# Mutating a nanobody against a bacterial cupin

The target is a bacterial cupin: MIKRENDMVTEIRERMRGGEGQVIIKHLFKPGEFAGNARLCAHLTLGPGCSIGLHDHQHEEEIFYIIAGEGLLLERPDGPEQVLRSGDAAINQHGSSHSIRNGSDQPLELLALILLTP

The starting nanobody, numbered sequentially along its chain: QVQLVESGGGLVQAGGSLRLSCAASGSSISLYIVGWYRQAPGKQRELVAVILPGGLTSYADSVEGRSTISSDNAKNTVYLQLSSLKPEDTAVYYCNAYLTVHKVRPGKRSYWGQGTQVTVSS

In silico complex, binder last:
Amino acid sequence: MIKRENDMVTEIRERMRGGEGQVIIKHLFKPGEFAGNARLCAHLTLGPGCSIGLHDHQHEEEIFYIIAGEGLLLERPDGPEQVLRSGDAAINQHGSSHSIRNGSDQPLELLALILLTP
Amino acid sequence: QVQLVESGGGLVQAGGSLRLSCAASGSSISLYIVGWYRQAPGKQRELVAVILPGGLTSYADSVEGRSTISSDNAKNTVYLQLSSLKPEDTAVYYCNAYLTVHKVRPGKRSYWGQGTQVTVSS
Repeated sequence: MIKRENDMVTEIRERMRGGEGQVIIKHLFKPGEFAGNARLCAHLTLGPGCSIGLHDHQHEEEIFYIIAGEGLLLERPDGPEQVLRSGDAAINQHGSSHSIRNGSDQPLELLALILLTP
Repeated sequence: QVQLVESGGGLVQAGGSLRLSCAASGSSISLYIVGWYRQAPGKQRELVAVILPGGLTSYADSVEGRSTISSDNAKNTVYLQLSSLKPEDTAVYYCNAYLTVHKVRPGKRSYWGQGTQVTVSS
């Protein structure tokens, strides 16, 4: 199955997970279009100053792969922000927290994949 | 590449309305994701509203129900209509246009106007 970009479903989520601004979510495939145990496979765009707020994952894990721009990743409320650049990846596993924000004047683009764990 | 010029700001009494304009040149605004931002003195710049090339829109909670973002592709202009204005809406309003990486291969993907001042008196 091939999905052309014009056929992908796009949504905008405001203050995603308690973050700032909006996250543009372009679903590469919807859950019913893949057989694997995943609930999200999407291209995310965060404009300048936008973020996904700190949240945890239960019985799932989330992979971020940075396509373009810079993301500031935080894994604990009092932890250091880590810079992720194009080509970098992060995984947040069951029972762990993370957030990501765009502190730059350029768009941040990433692939997000949420895999369900037994 | 696109150049952006904001206009329509000014002094207005609380409860009033303004329409801000973001006029684009050098490229069609319909190719861009367009966001209106604002920055009050001593505060960080915040996103107010966004419009996608397909017309999908989203609004910050602070202006929900009091604002409308729209596009006039024939005039190459994006508008932000503000109503029921409050003193807290006082800020410099900026227009931003950006493209995803697959639309612009080399160079800059995000462009800002110089801003237009909105002042709401009580």

Every structure and outcome here is a computer prediction, and none has been measured.

## Trial 1: R109L

R109L, in the nanobody's CDR3, is predicted to diminish binding. The arginine forms a salt bridge with the target's E109 and hydrogen bonds with target Q106 and P107, while also resting against that proline. Leucine keeps only the nonpolar contact with P107. A new hydrogen bond from binder W112 to the backbone of target D105 apparently cannot make up for the lost polar links.

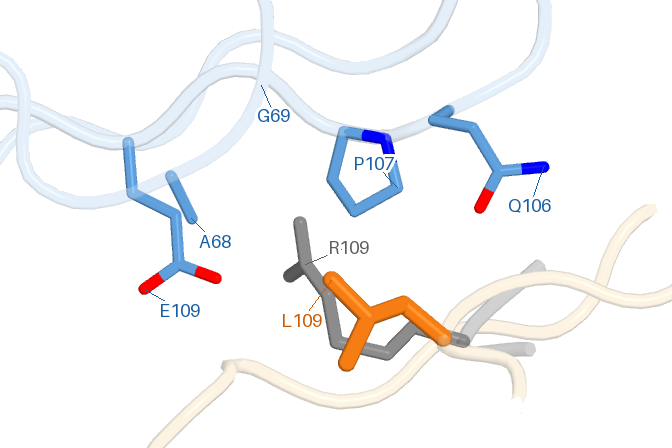
R109L near target Q106, P107 and E109, with the old side chain in gray, the new one in orange and target residues in blue. Dashes in these pictures mark polar contacts in a single prediction; the text goes by what most predictions agree on, which may be fewer bonds.

## Trial 2: V50T

With V50T in CDR2, predicted binding is improved. Valine simply lies against the target's Q22. Threonine has nearly the same shape, but its hydroxyl hydrogen bonds to that glutamine, probably a better match for a polar amide. This design becomes the incumbent, and T50 is carried forward.

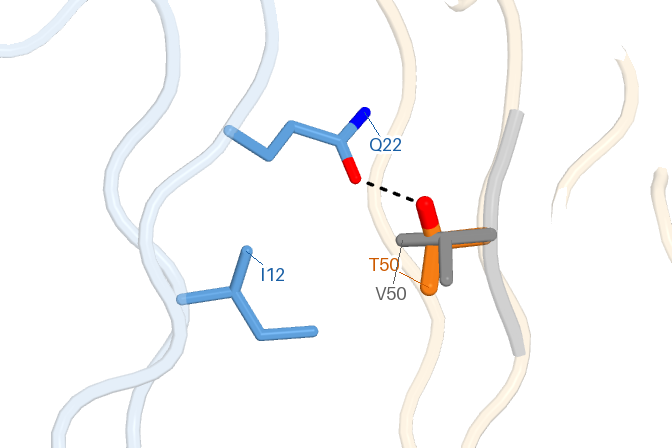
V50T beside target I12 and Q22.

## Trial 3: L56N

The CDR2 mutation L56N ranks far worse than the incumbent. Leucine covers T10 and I12 on a target strand, and with asparagine the binder cannot be placed reliably. A polar amide is likely a poor substitute against the greasy side chain of I12.

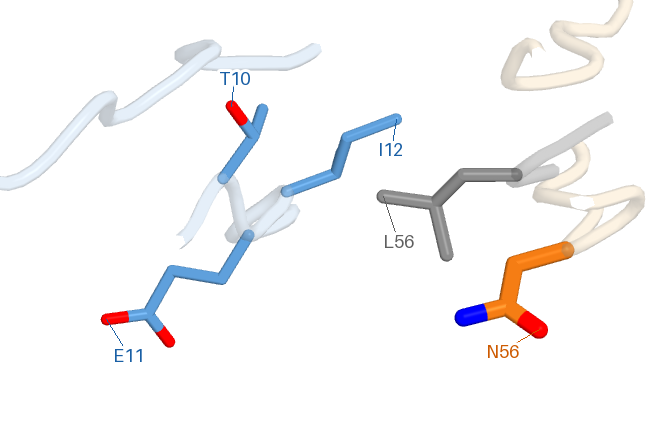
L56N with target T10, E11 and I12.

## Trial 4: R109N

R109N is predicted to diminish binding sharply. Asparagine makes no lasting contact with the target, plausibly because it lacks the reach and charge that let arginine pair with target E109. Binder S58 and Y59 gain hydrogen bonds to target E14, but binder L56 slips off T10 and H102 loses its close fit against E5.

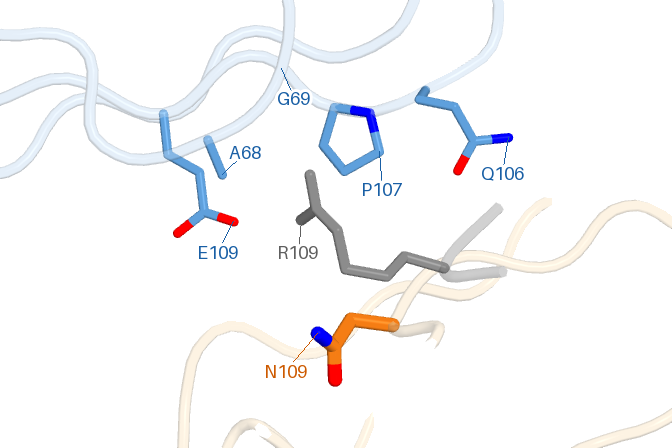
R109N near target Q106, P107 and E109.

## Trial 5: Y98R

Predicted binding is greatly reduced by Y98R in CDR3. The tyrosine ring lies across target T45, G47, P48 and P107, a patch that suits a flat, mostly nonpolar partner. A flexible, charged arginine presumably covers it poorly, and no dependable binding mode emerges.

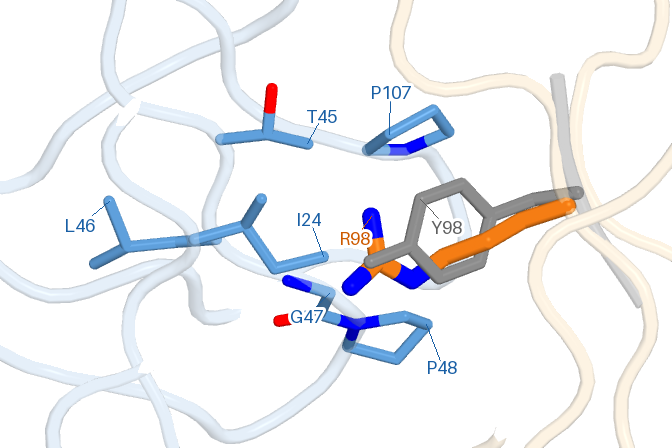
Y98R laid onto the earlier design's pose, with target T45, G47, P48 and P107.

## Trial 6: S58N

S58N, in CDR2, ranks much worse. The small serine sits against target I12, whereas the asparagine variant has no trustworthy position on the target. Crowding is one possibility, though the contacts do not establish a cause.

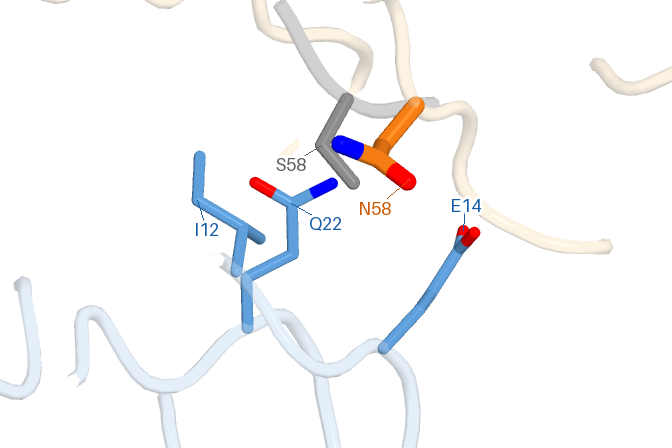
S58N among target I12, E14 and Q22.

## Trial 7: Y98F

Y98F leaves predicted binding essentially unchanged. Phenylalanine touches target T45, G47, P48 and P107 just as tyrosine does, which suggests that the ring does the work and the hydroxyl adds little. The incumbent keeps Y98.

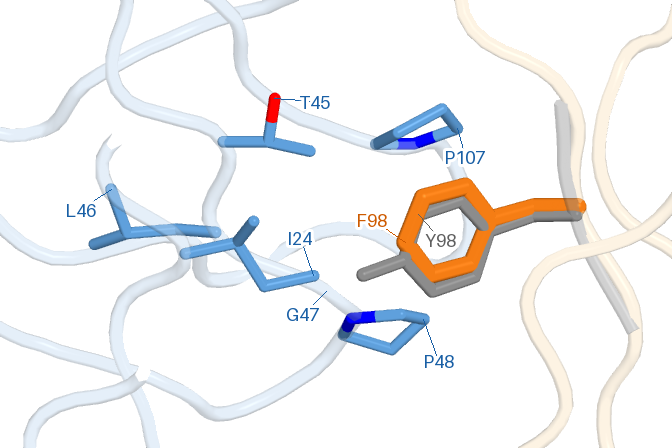
Y98F with target T45, G47, P48 and P107.

## Trial 8: R109W

Under R109W, predicted binding falls steeply. Tryptophan leans on target A68, P107 and E109, but makes neither arginine's salt bridge nor its hydrogen bonds.

The rest of the interface shifts too. Binder S58 and Y59 hydrogen bond to target E14, and D61 pairs with target R15. Meanwhile binder Y37 loses its hydrogen bond to P48, L56 leaves T10 and Y98 leaves G47. Fresh contacts seem to be poor compensation for the ones displaced.

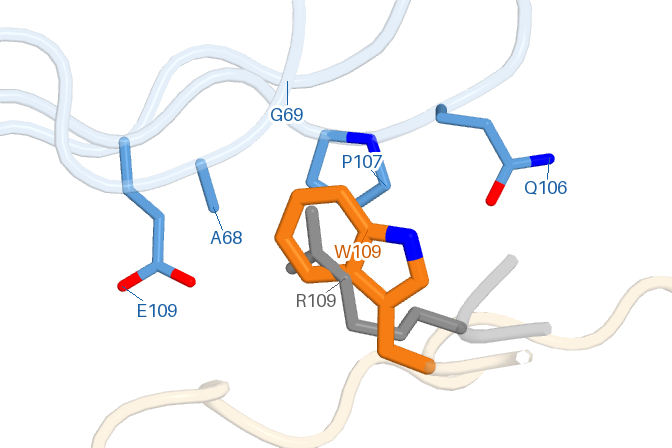
R109W near target A68, P107 and E109.

## Trial 9: S110R

S110R, in CDR3, is predicted to diminish binding severely. Serine nestles against a target loop, touching Q106 and hydrogen bonding to the backbone of D105. Arginine might seem a natural partner for that aspartate, yet the resulting complex is too uncertain to interpret. The long side chain may simply not fit.

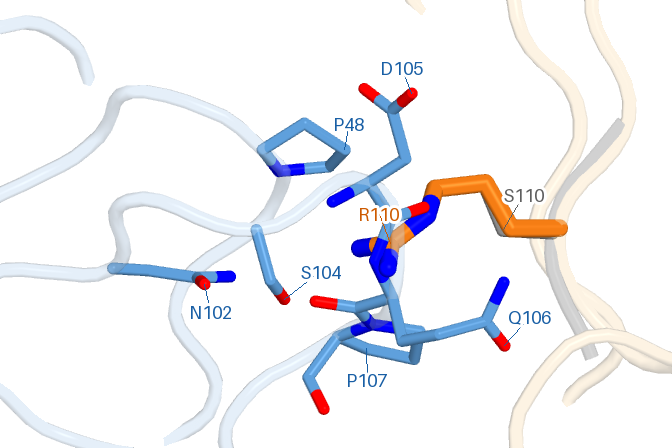
S110R laid onto the earlier design's pose, near target D105, Q106 and P107.

## Trial 10: S110D

S110D ranks far below the incumbent. Serine's hold on target D105 and Q106 gives way to an unreliable placement of the whole binder. Repulsion from D105 could contribute, but both charges have now fared badly here, so size or hydrogen-bond geometry is the more general explanation.

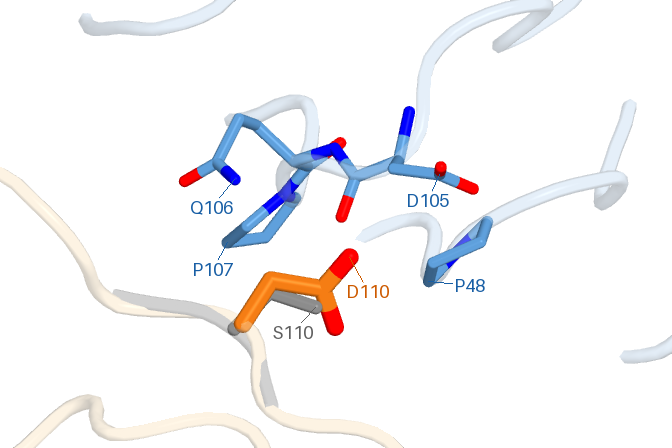
S110D laid onto the earlier design's pose, near target D105, Q106 and P107.

## Trial 11: S110Q

Predicted binding is much reduced with S110Q. Glutamine preserves the hydrogen bond to the backbone of target D105, but rests on P107 instead of Q106. Binder Y37 loses its hydrogen bond to target P48, Y98 comes off G47 and V101 comes off A68, while binder S58, Y59 and D61 gain polar links to target E14 and R15. Even a neutral side chain, if larger than serine, appears to nudge the binder out of position.

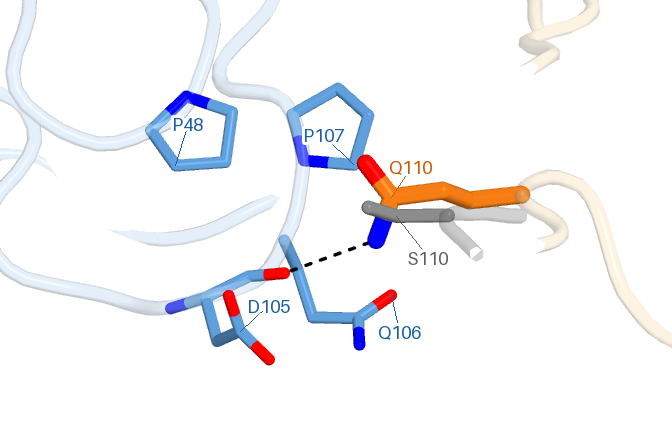
S110Q with target P48, D105, Q106 and P107.

## Trial 12: L56M

L56M ranks a great deal worse. Leucine's contact with target T10 and I12 is lost to a complex that cannot be modelled with any certainty. Methionine is also hydrophobic, so greasiness alone seems insufficient, and leucine's branched shape may matter.

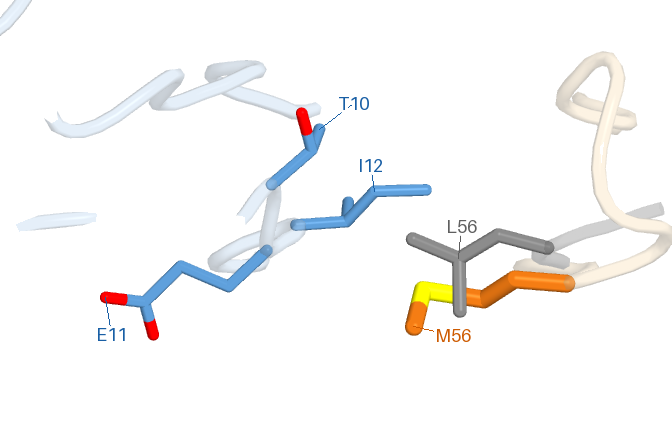
L56M with target T10, E11 and I12.

## Trial 13: R109A

R109A is predicted to diminish binding. Alanine still touches target P107 but gives up the salt bridge and hydrogen bonds, and binder S58 and Y59 pick up hydrogen bonds to target E14. Like leucine, it costs less than asparagine or tryptophan. An aliphatic contact with the proline may preserve part of what arginine offers.

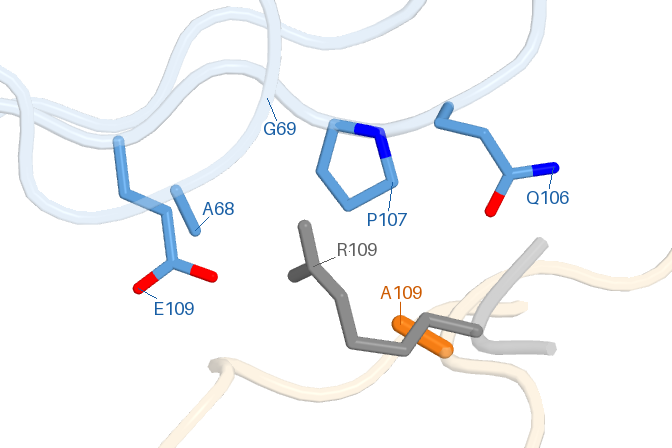
R109A near target Q106, P107 and E109.

## Trial 14: I33L

The CDR1 mutation I33L brings a large drop in predicted binding. Isoleucine meets the target's I24 in a hydrophobic contact, while the leucine variant finds no convincing way to dock. The two residues are isomers, so branching is the likely issue, either against I24 or within the nanobody itself.

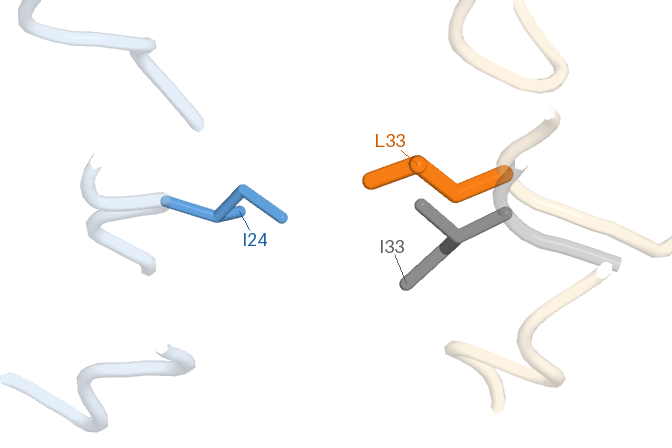
I33L beside target I24.

## Trial 15: R109Y

R109Y ranks far worse than the incumbent. Arginine's links to target Q106, P107 and E109 are replaced by an ill-defined complex. As with tryptophan, a bulky neutral ring seems unable to stand in for a slender, positively charged side chain.

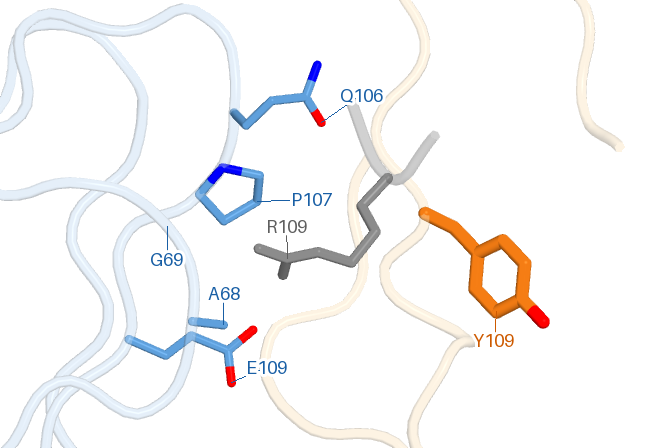
R109Y near target Q106, P107 and E109.

## Trial 16: L56G

With L56G, predicted binding is heavily reduced. Glycine has no side chain to cover target T10 and I12 and keeps no consistent contact. Binder K103 also loses its salt bridge to target E5, although S58 gains a hydrogen bond to E14 and S110 touches P107. Together with asparagine and methionine, this points to a need for both leucine's nonpolar bulk and its shape.

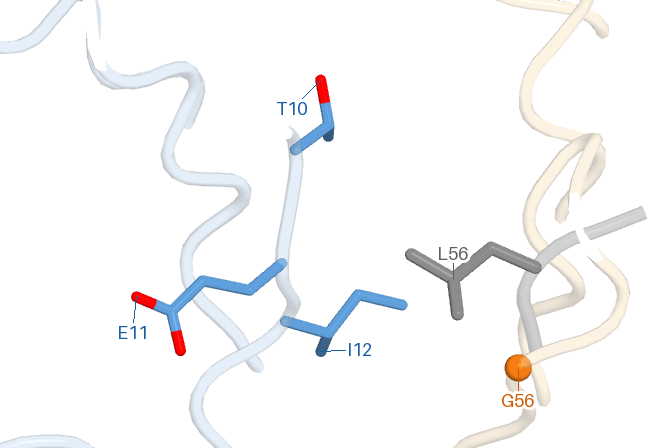
L56G with target T10, E11 and I12.

## Trial 17: Y98P

Y98P is predicted to diminish binding drastically. It removes the aromatic ring from target T45, G47, P48 and P107, and the binder's placement becomes doubtful. Proline probably cannot span this patch as tyrosine and phenylalanine do, and it may also distort the backbone at the base of CDR3.

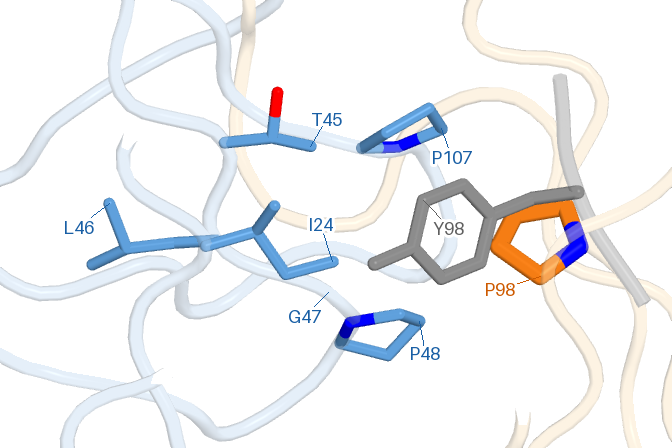
Y98P laid onto the earlier design's pose, with target T45, G47, P48 and P107.

## Trial 18: T100L

T100L, in CDR3, is predicted to boost binding. Threonine touches only target E109. Leucine keeps that contact and reaches H43 and T45 on a neighbouring strand, likely burying more surface with its longer nonpolar side chain. This design becomes the incumbent.

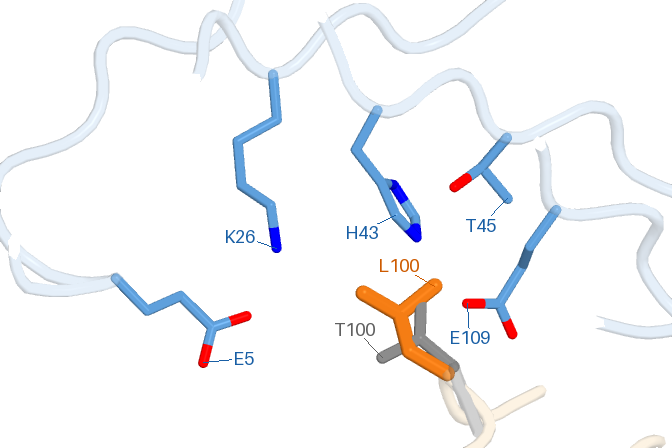
T100L with target H43, T45 and E109.

## The best design

The best design combines V50T and T100L. It ranks far better than the starting nanobody, and its interface is predicted with confidence.

Its sequence is: QVQLVESGGGLVQAGGSLRLSCAASGSSISLYIVGWYRQAPGKQRELVATILPGGLTSYADSVEGRSTISSDNAKNTVYLQLSSLKPEDTAVYYCNAYLLVHKVRPGKRSYWGQGTQVTVSS

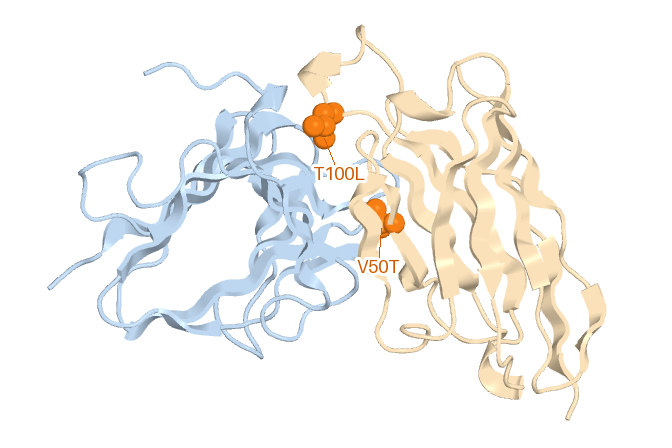
The whole final complex, with the target in pale blue, the binder in pale orange and the side chains that differ from the start as orange spheres.

## What this target wants

Along the target strands bearing T10, I12, Q22 and I24, the predictions favor closely fitted side chains: isoleucine at binder position 33, leucine at 56, a small serine at 58, and threonine at 50 to hydrogen bond with Q22.

In CDR3, they favor an aromatic ring at 98, either tyrosine or phenylalanine, over the target's patch around P48 and P107. Leucine is preferred at 100 to reach target H43 and T45, arginine at 109 to pair with target E109, and serine at 110 against the D105 loop.

Other binder residues contribute in the final model but were not varied. L47 and L52 add contact along the strands, Y37 and W112 meet target P48, and V101 meets A68 and E109. H102 and K103 engage target E5, and R45 pairs with D105.

The predictions argue against enlarging binder positions 58 or 110, removing the ring at 98, or replacing the arginine at 109, especially with an aromatic or asparagine. They also discourage treating hydrophobic residues as interchangeable at 33 and 56, where even conservative mutations rank far worse.